Substitutions in a minibinder against a ParB/Sulfiredoxin domain protein

The target is a ParB/Sulfiredoxin domain-containing protein from Desulfurococcales.

Target sequence: MVSISSLKPHEEVEDDRLELLLDDIRRRRLVVKPILVDAKTLVILDGHHRFNALKILGARYAPAVLVDYDSPCVSVGSWREGVSVSKEEVRRRGVEGKLYPPRTSRHRVCFEIPDVNAGLEELVGDGLGAGEHDGGL

Starting binder sequence: QSAEEKEIIRRLFRAFLRELLRAARNDNDERANQRRAALFREIHRLYVEYLSGSGGAGSFESYYRRMKRLREELRQ

Every structure and binding outcome described here comes from computational prediction, not from measurement.

Round 1. What does A24K, in the binder's first helix, do to binding? Result: Predicted binding is much weaker. A24 lies against target K55 and makes a backbone hydrogen bond to it, while the variant cannot be placed reliably. A long, positive side chain probably fits poorly so close to another lysine.

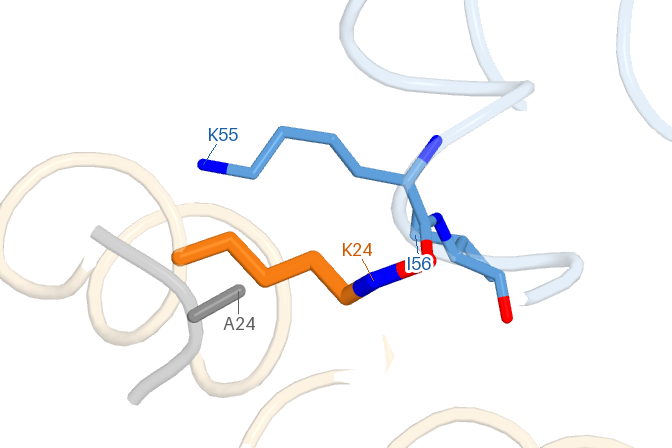
A24K beside target K55 and I56, with the old side chain gray, the new one orange and target residues blue. In every panel, a dashed line is a polar contact in that particular model; only those that persist from model to model count as bonds in the text.

Round 2. How does the binder fare with F13Y and L21P, both in helix 1? Result: The pair is predicted to impair binding. Y13 loses the phenylalanine's contact with target E19, and P21 keeps target L18 and I56 but loses N52. Binder R18 also gives up its salt bridge to target D15. Proline may distort the helix, though either substitution could be responsible.

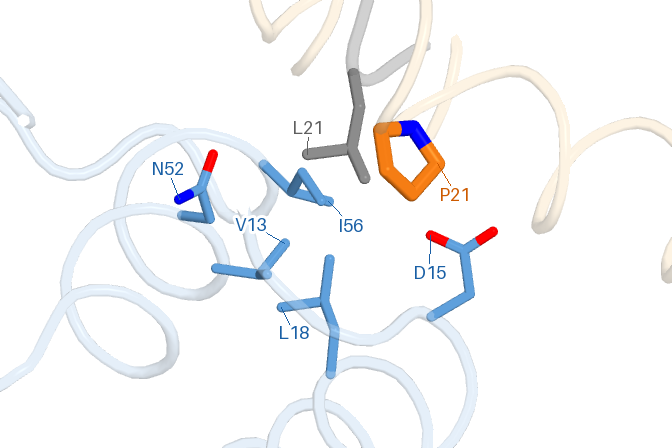
L21P with target L18, N52 and I56.

Round 3. What follows from N26K in helix 1 and R41T in helix 2? Result: Predicted binding is about the same, so the parent sequence stays. Binder position 26 makes no lasting target contact as either residue, and position 41 only grazes target R26 before and after.

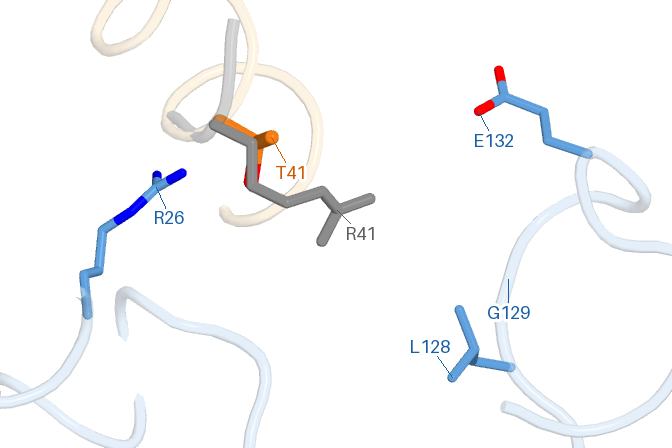
R41T near target R26, G129 and E132.

Round 4. How do A37Q and R41Y affect the binder's second helix? Result: Together they are predicted to destabilize the complex. A37 lightly touches target I56, L57 and G58, and R41 brushes target R26. The variant's placement is uncertain, so crowding by glutamine or the tyrosine ring is only a possible explanation.

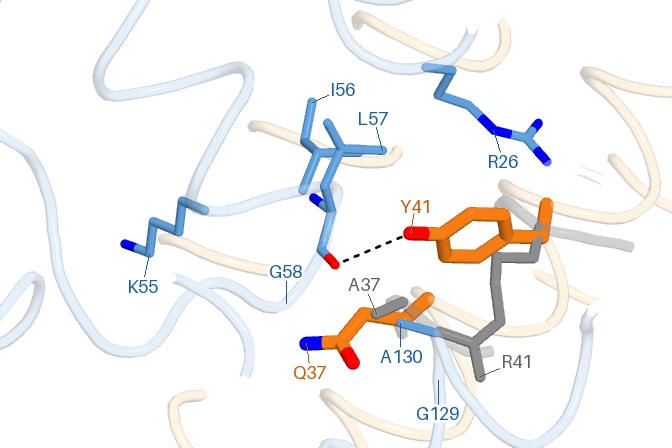
A37Q and R41Y with target R26, I56, L57 and G58.

Round 5. What if helix 2 takes two leucines, E30L and Q34L? Result: Predicted binding hardly changes. L30 still rests against target R60 but cannot form the glutamate's salt bridge, and L34 loses the hydrogen bond to the backbone of target G58. New contacts, from binder A37 to target L57 and binder R41 to target L137, may compensate. Neither leucine is kept.

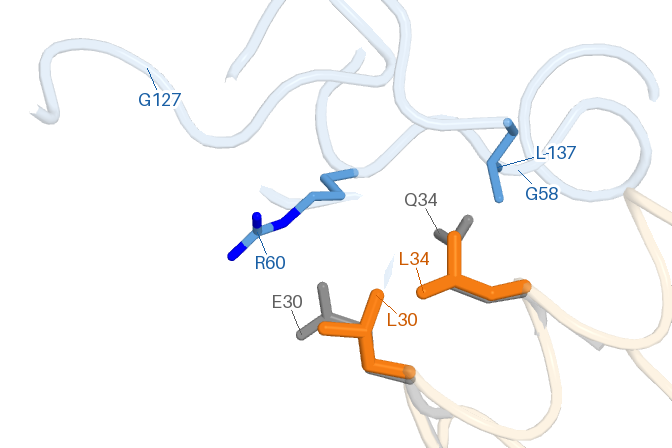
E30L and Q34L beside target G58 and R60.

Round 6. What comes of pairing R18Y with A24Q in helix 1? Result: Predicted binding is weaker, and the variant has no dependable position on the target. Tyrosine cannot reproduce the salt bridge from binder R18 to target D15, while glutamine adds bulk where A24 meets target K55. Crowding would agree with round 1, but the two effects cannot be separated.

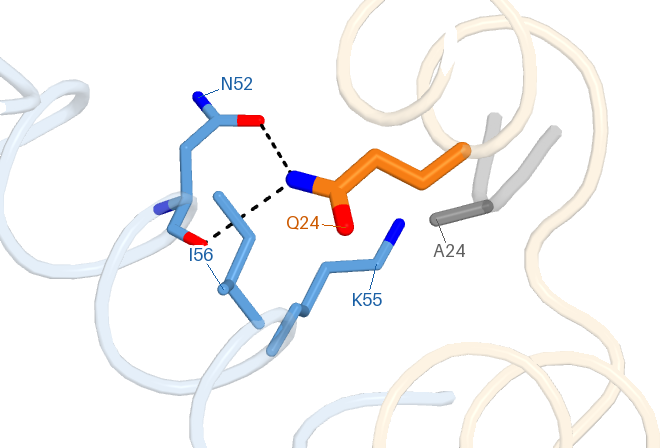
A24Q with target N52, K55 and I56.

Round 7. How do N28T, in the binder's loop, and A37L, in helix 2, play out? Result: They are predicted to impair binding severely. In the parent sequence, N28 hydrogen-bonds to target K55 and the backbone of target S5. Threonine may not reach these partners, and leucine may need more room than A37 has, but the variant's pose is too uncertain to tell.

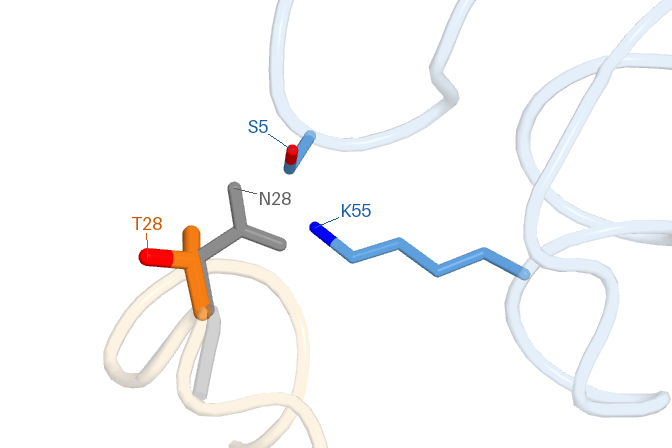
N28T near target S5 and K55, with the variant laid onto the earlier design's pose.

Round 8. What happens with F13L in helix 1 and H44N in helix 2? Result: The complex is predicted to be less stable, and no trustworthy arrangement emerges. Binder F13 lies against target E19, and H44 hydrogen-bonds to target D23 and R26. Both replacements trade a ring for a smaller side chain, which may leave these contacts out of reach.

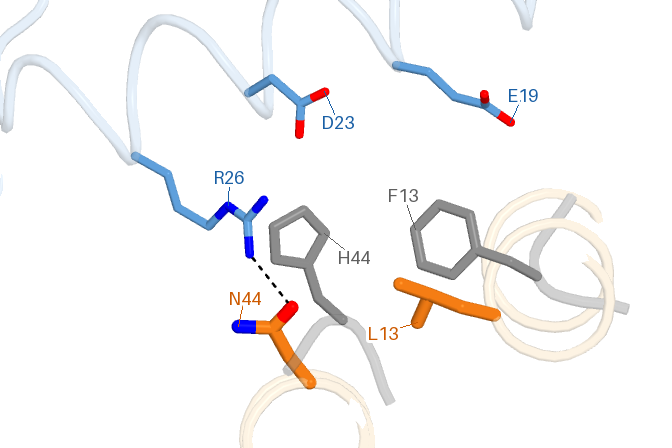
F13L and H44N with target E19, D23 and R26.

Round 9. What does the binder's R41T do on its own? Result: Predicted binding is essentially unchanged. Like arginine, threonine just brushes target R26. Together with round 3, this suggests that neither R41T nor N26K matters much in this parent sequence, which is retained.

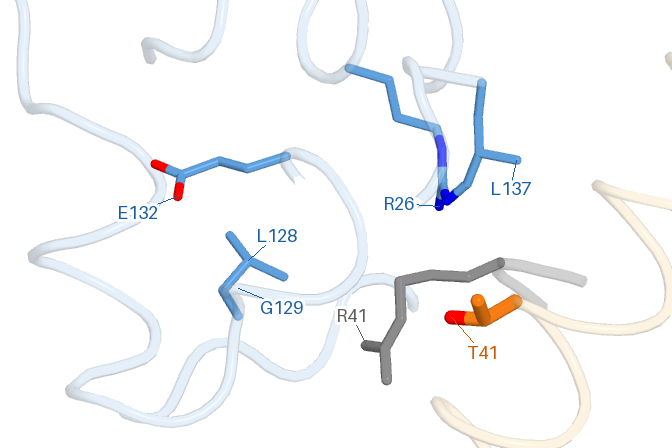
R41T with target R26, G129 and L137.

Round 10. What is the effect of D27A in the loop and E42R in helix 2? Result: The pair is predicted to improve binding and enters the parent sequence. Neither old residue holds a target contact, whereas A27 skims target S5 and K55, and R42 skims target D134. Binder R14 gains contact with target D16 and binder R41 with target R26, although N28 loses its hydrogen bonds. Shedding negative charge may suit the target's acidic patches, but such light new contacts do not clearly explain the gain.

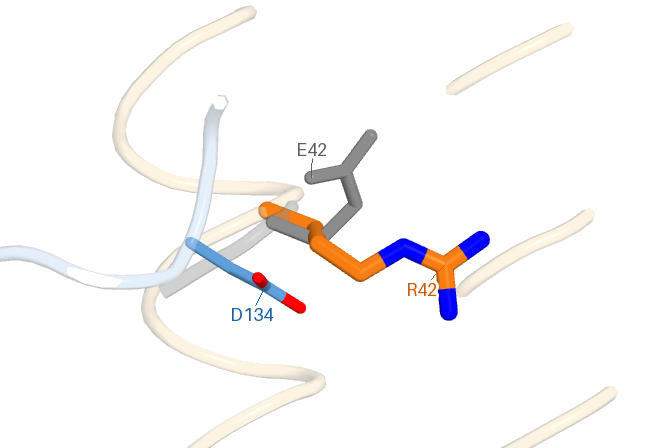
E42R near target D134.

Round 11. How does the binder respond to F13A alone? Result: Predicted binding is far weaker, with no reliable placement. Alanine removes the ring that lies against target E19. Since tyrosine and leucine here also belong to poorer variants, the site appears to favor the size and nonpolar surface of phenylalanine.

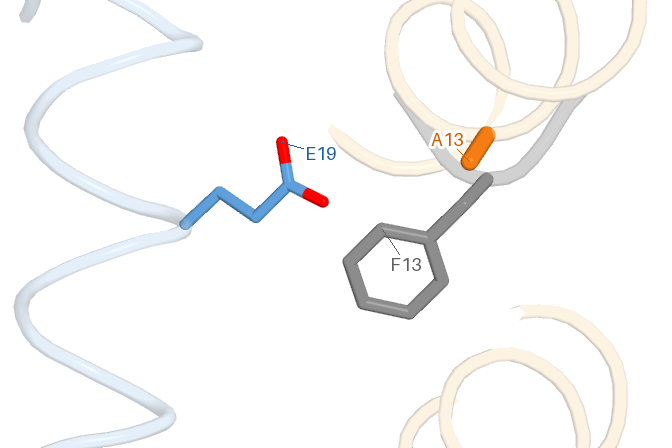
F13A beside target E19.

Round 12. What about R25A in helix 1 with F40W in helix 2? Result: These substitutions are predicted to destabilize the complex greatly. Position 25 grazes target K55 either way, and W40 meets target L22, I56 and L57 just as phenylalanine does. However, binder R41 loses its contact with target R26, and H44 its hydrogen bond to that residue. The larger ring may displace helix 2, though R25A could contribute.

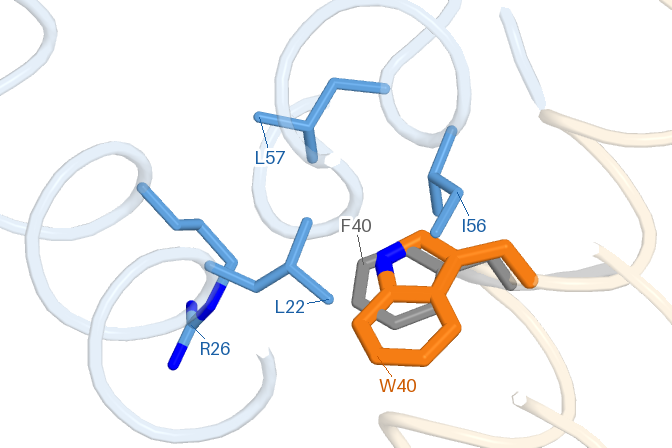
F40W among target L22, R26, I56 and L57.

Round 13. What does reversing a charge in helix 2, with R45D, bring? Result: Predicted binding is much stronger, and D45 is carried forward. R45 only brushes target R26 and D134, whereas aspartate forms a salt bridge with R26. Replacing repulsion with attraction is the likely reason. Binder H44 also settles against target D23, binder L17 reaches target L18, and binder R41 hydrogen-bonds to the backbone of target G136.

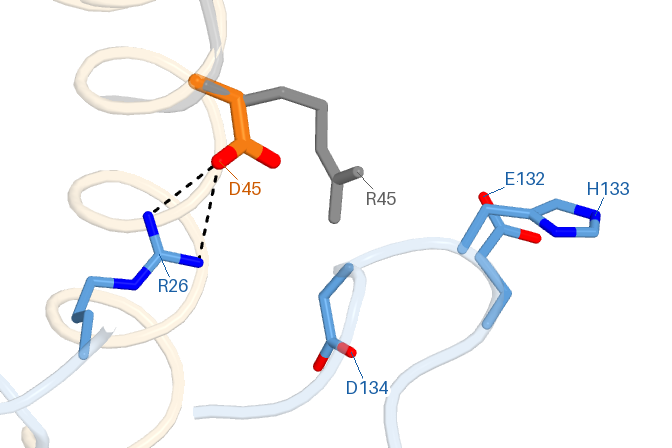
R45D with target R26 and D134.

Round 14. How do R25Q in helix 1 and F40M in helix 2 compare with the parent sequence? Result: A large loss of binding is predicted. M40 keeps target L22 but loses I56 and L57, and Q25 retains only a faint touch on target K55. Binder A24 also loses its backbone hydrogen bond to K55. Flexible methionine probably covers this hydrophobic patch less well than a ring, although its effect is not isolated.

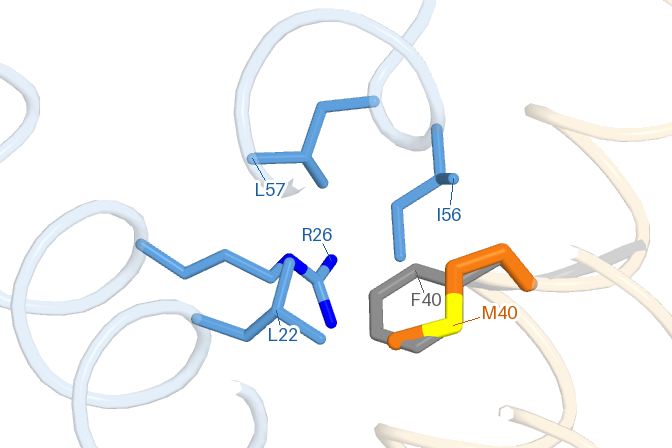
F40M with target L22, I56 and L57.

Round 15. What if the binder takes R14F in helix 1 and A37I in helix 2? Result: The pair is predicted to impair binding markedly. F14 lies against target D15, D16 and E19 but forfeits the arginine's salt bridge to E19. Position 37 shifts its contact from target L57 to G58. A nonpolar ring among acids and a branched side chain in a tight space are both plausible costs.

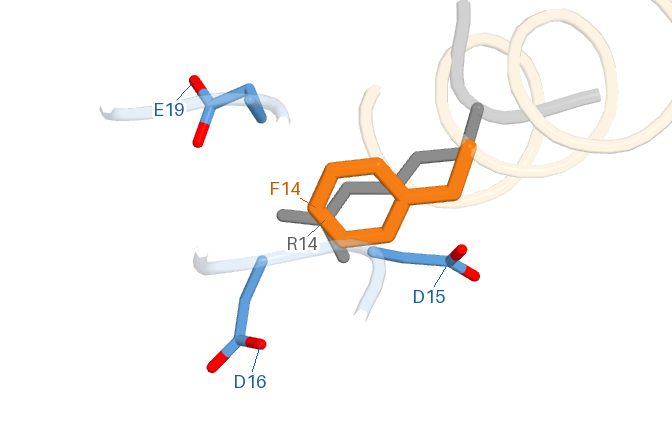
R14F facing target D15, D16 and E19.

Round 16. What is the outcome of F40S alone in helix 2? Result: Predicted binding falls sharply, and the model cannot settle on a pose. Small, polar serine is a poor stand-in for the ring that covers target L22, I56 and L57. Taken with the tryptophan and methionine variants, this suggests that the patch needs both hydrophobicity and a particular shape.

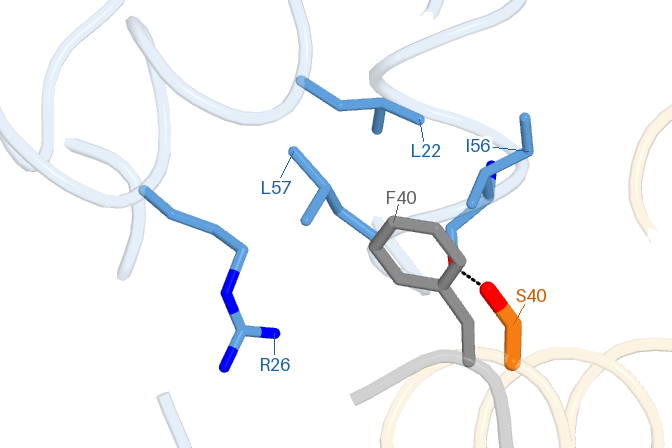
F40S with target L22, I56 and L57.

Round 17. What do R14H in helix 1 and N33V in helix 2 do together? Result: They are predicted to stabilize the complex, and both are kept. H14 contacts target D15 and D16 and hydrogen-bonds to E19 in place of the salt bridge. V33 rests against target G58, where asparagine had no lasting contact. Binder R10 gains a salt bridge to target D16, while a few contacts lapse, including the A24 hydrogen bond to target K55. Histidine may suit this site because, unlike phenylalanine, it remains a polar partner for E19, but the credit could also lie with valine.

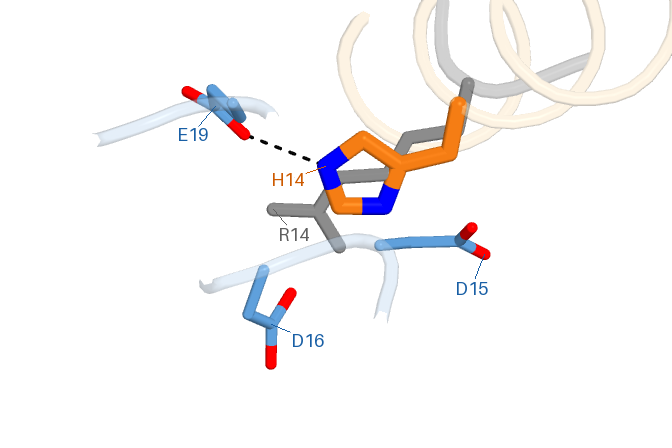
R14H facing target D15, D16 and E19.

The best design carries R14H, D27A, N33V, E42R and R45D. Its predicted binding is far stronger than that of the starting binder, and its interface is modelled with confidence.

Final binder sequence: QSAEEKEIIRRLFHAFLRELLRAARNANDERAVQRRAALFRRIHDLYVEYLSGSGGAGSFESYYRRMKRLREELRQ

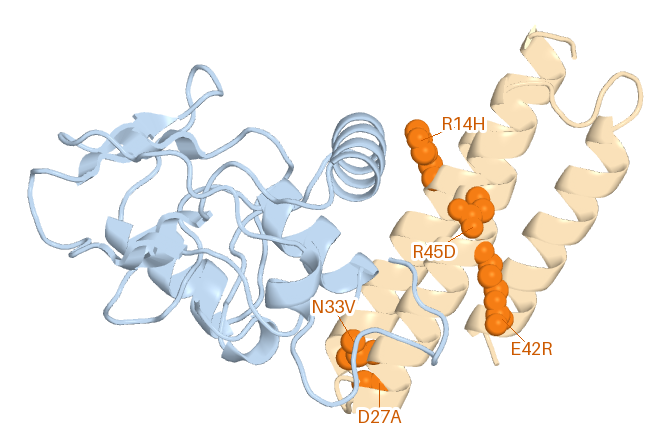
The final complex, with the target pale blue, the binder pale orange and the side chains that differ from the start as orange spheres.

The predictions favor a hydrophobic center, with binder F40 covering target L22, I56 and L57, flanked by leucines at 17, 20 and 21. Along the target's acidic helix, they favor phenylalanine at binder position 13 against E19, with polar or positive partners around it: R10 for target D16, R18 for target D15, and H14 and Y47 for target E19. Target R26 is best met by an acid at binder position 45, alongside H44. At the edge, binder V33 rests against target G58, and the salt bridge from binder E30 to target R60 appears replaceable.

The predictions argue most clearly against shrinking binder F13 or F40, placing lysine at 24, or leaving arginine at 45. With less certainty, because these substitutions come in pairs, they also disfavor proline at 21, phenylalanine at 14, tryptophan or methionine at 40, and side chains larger than alanine at 37.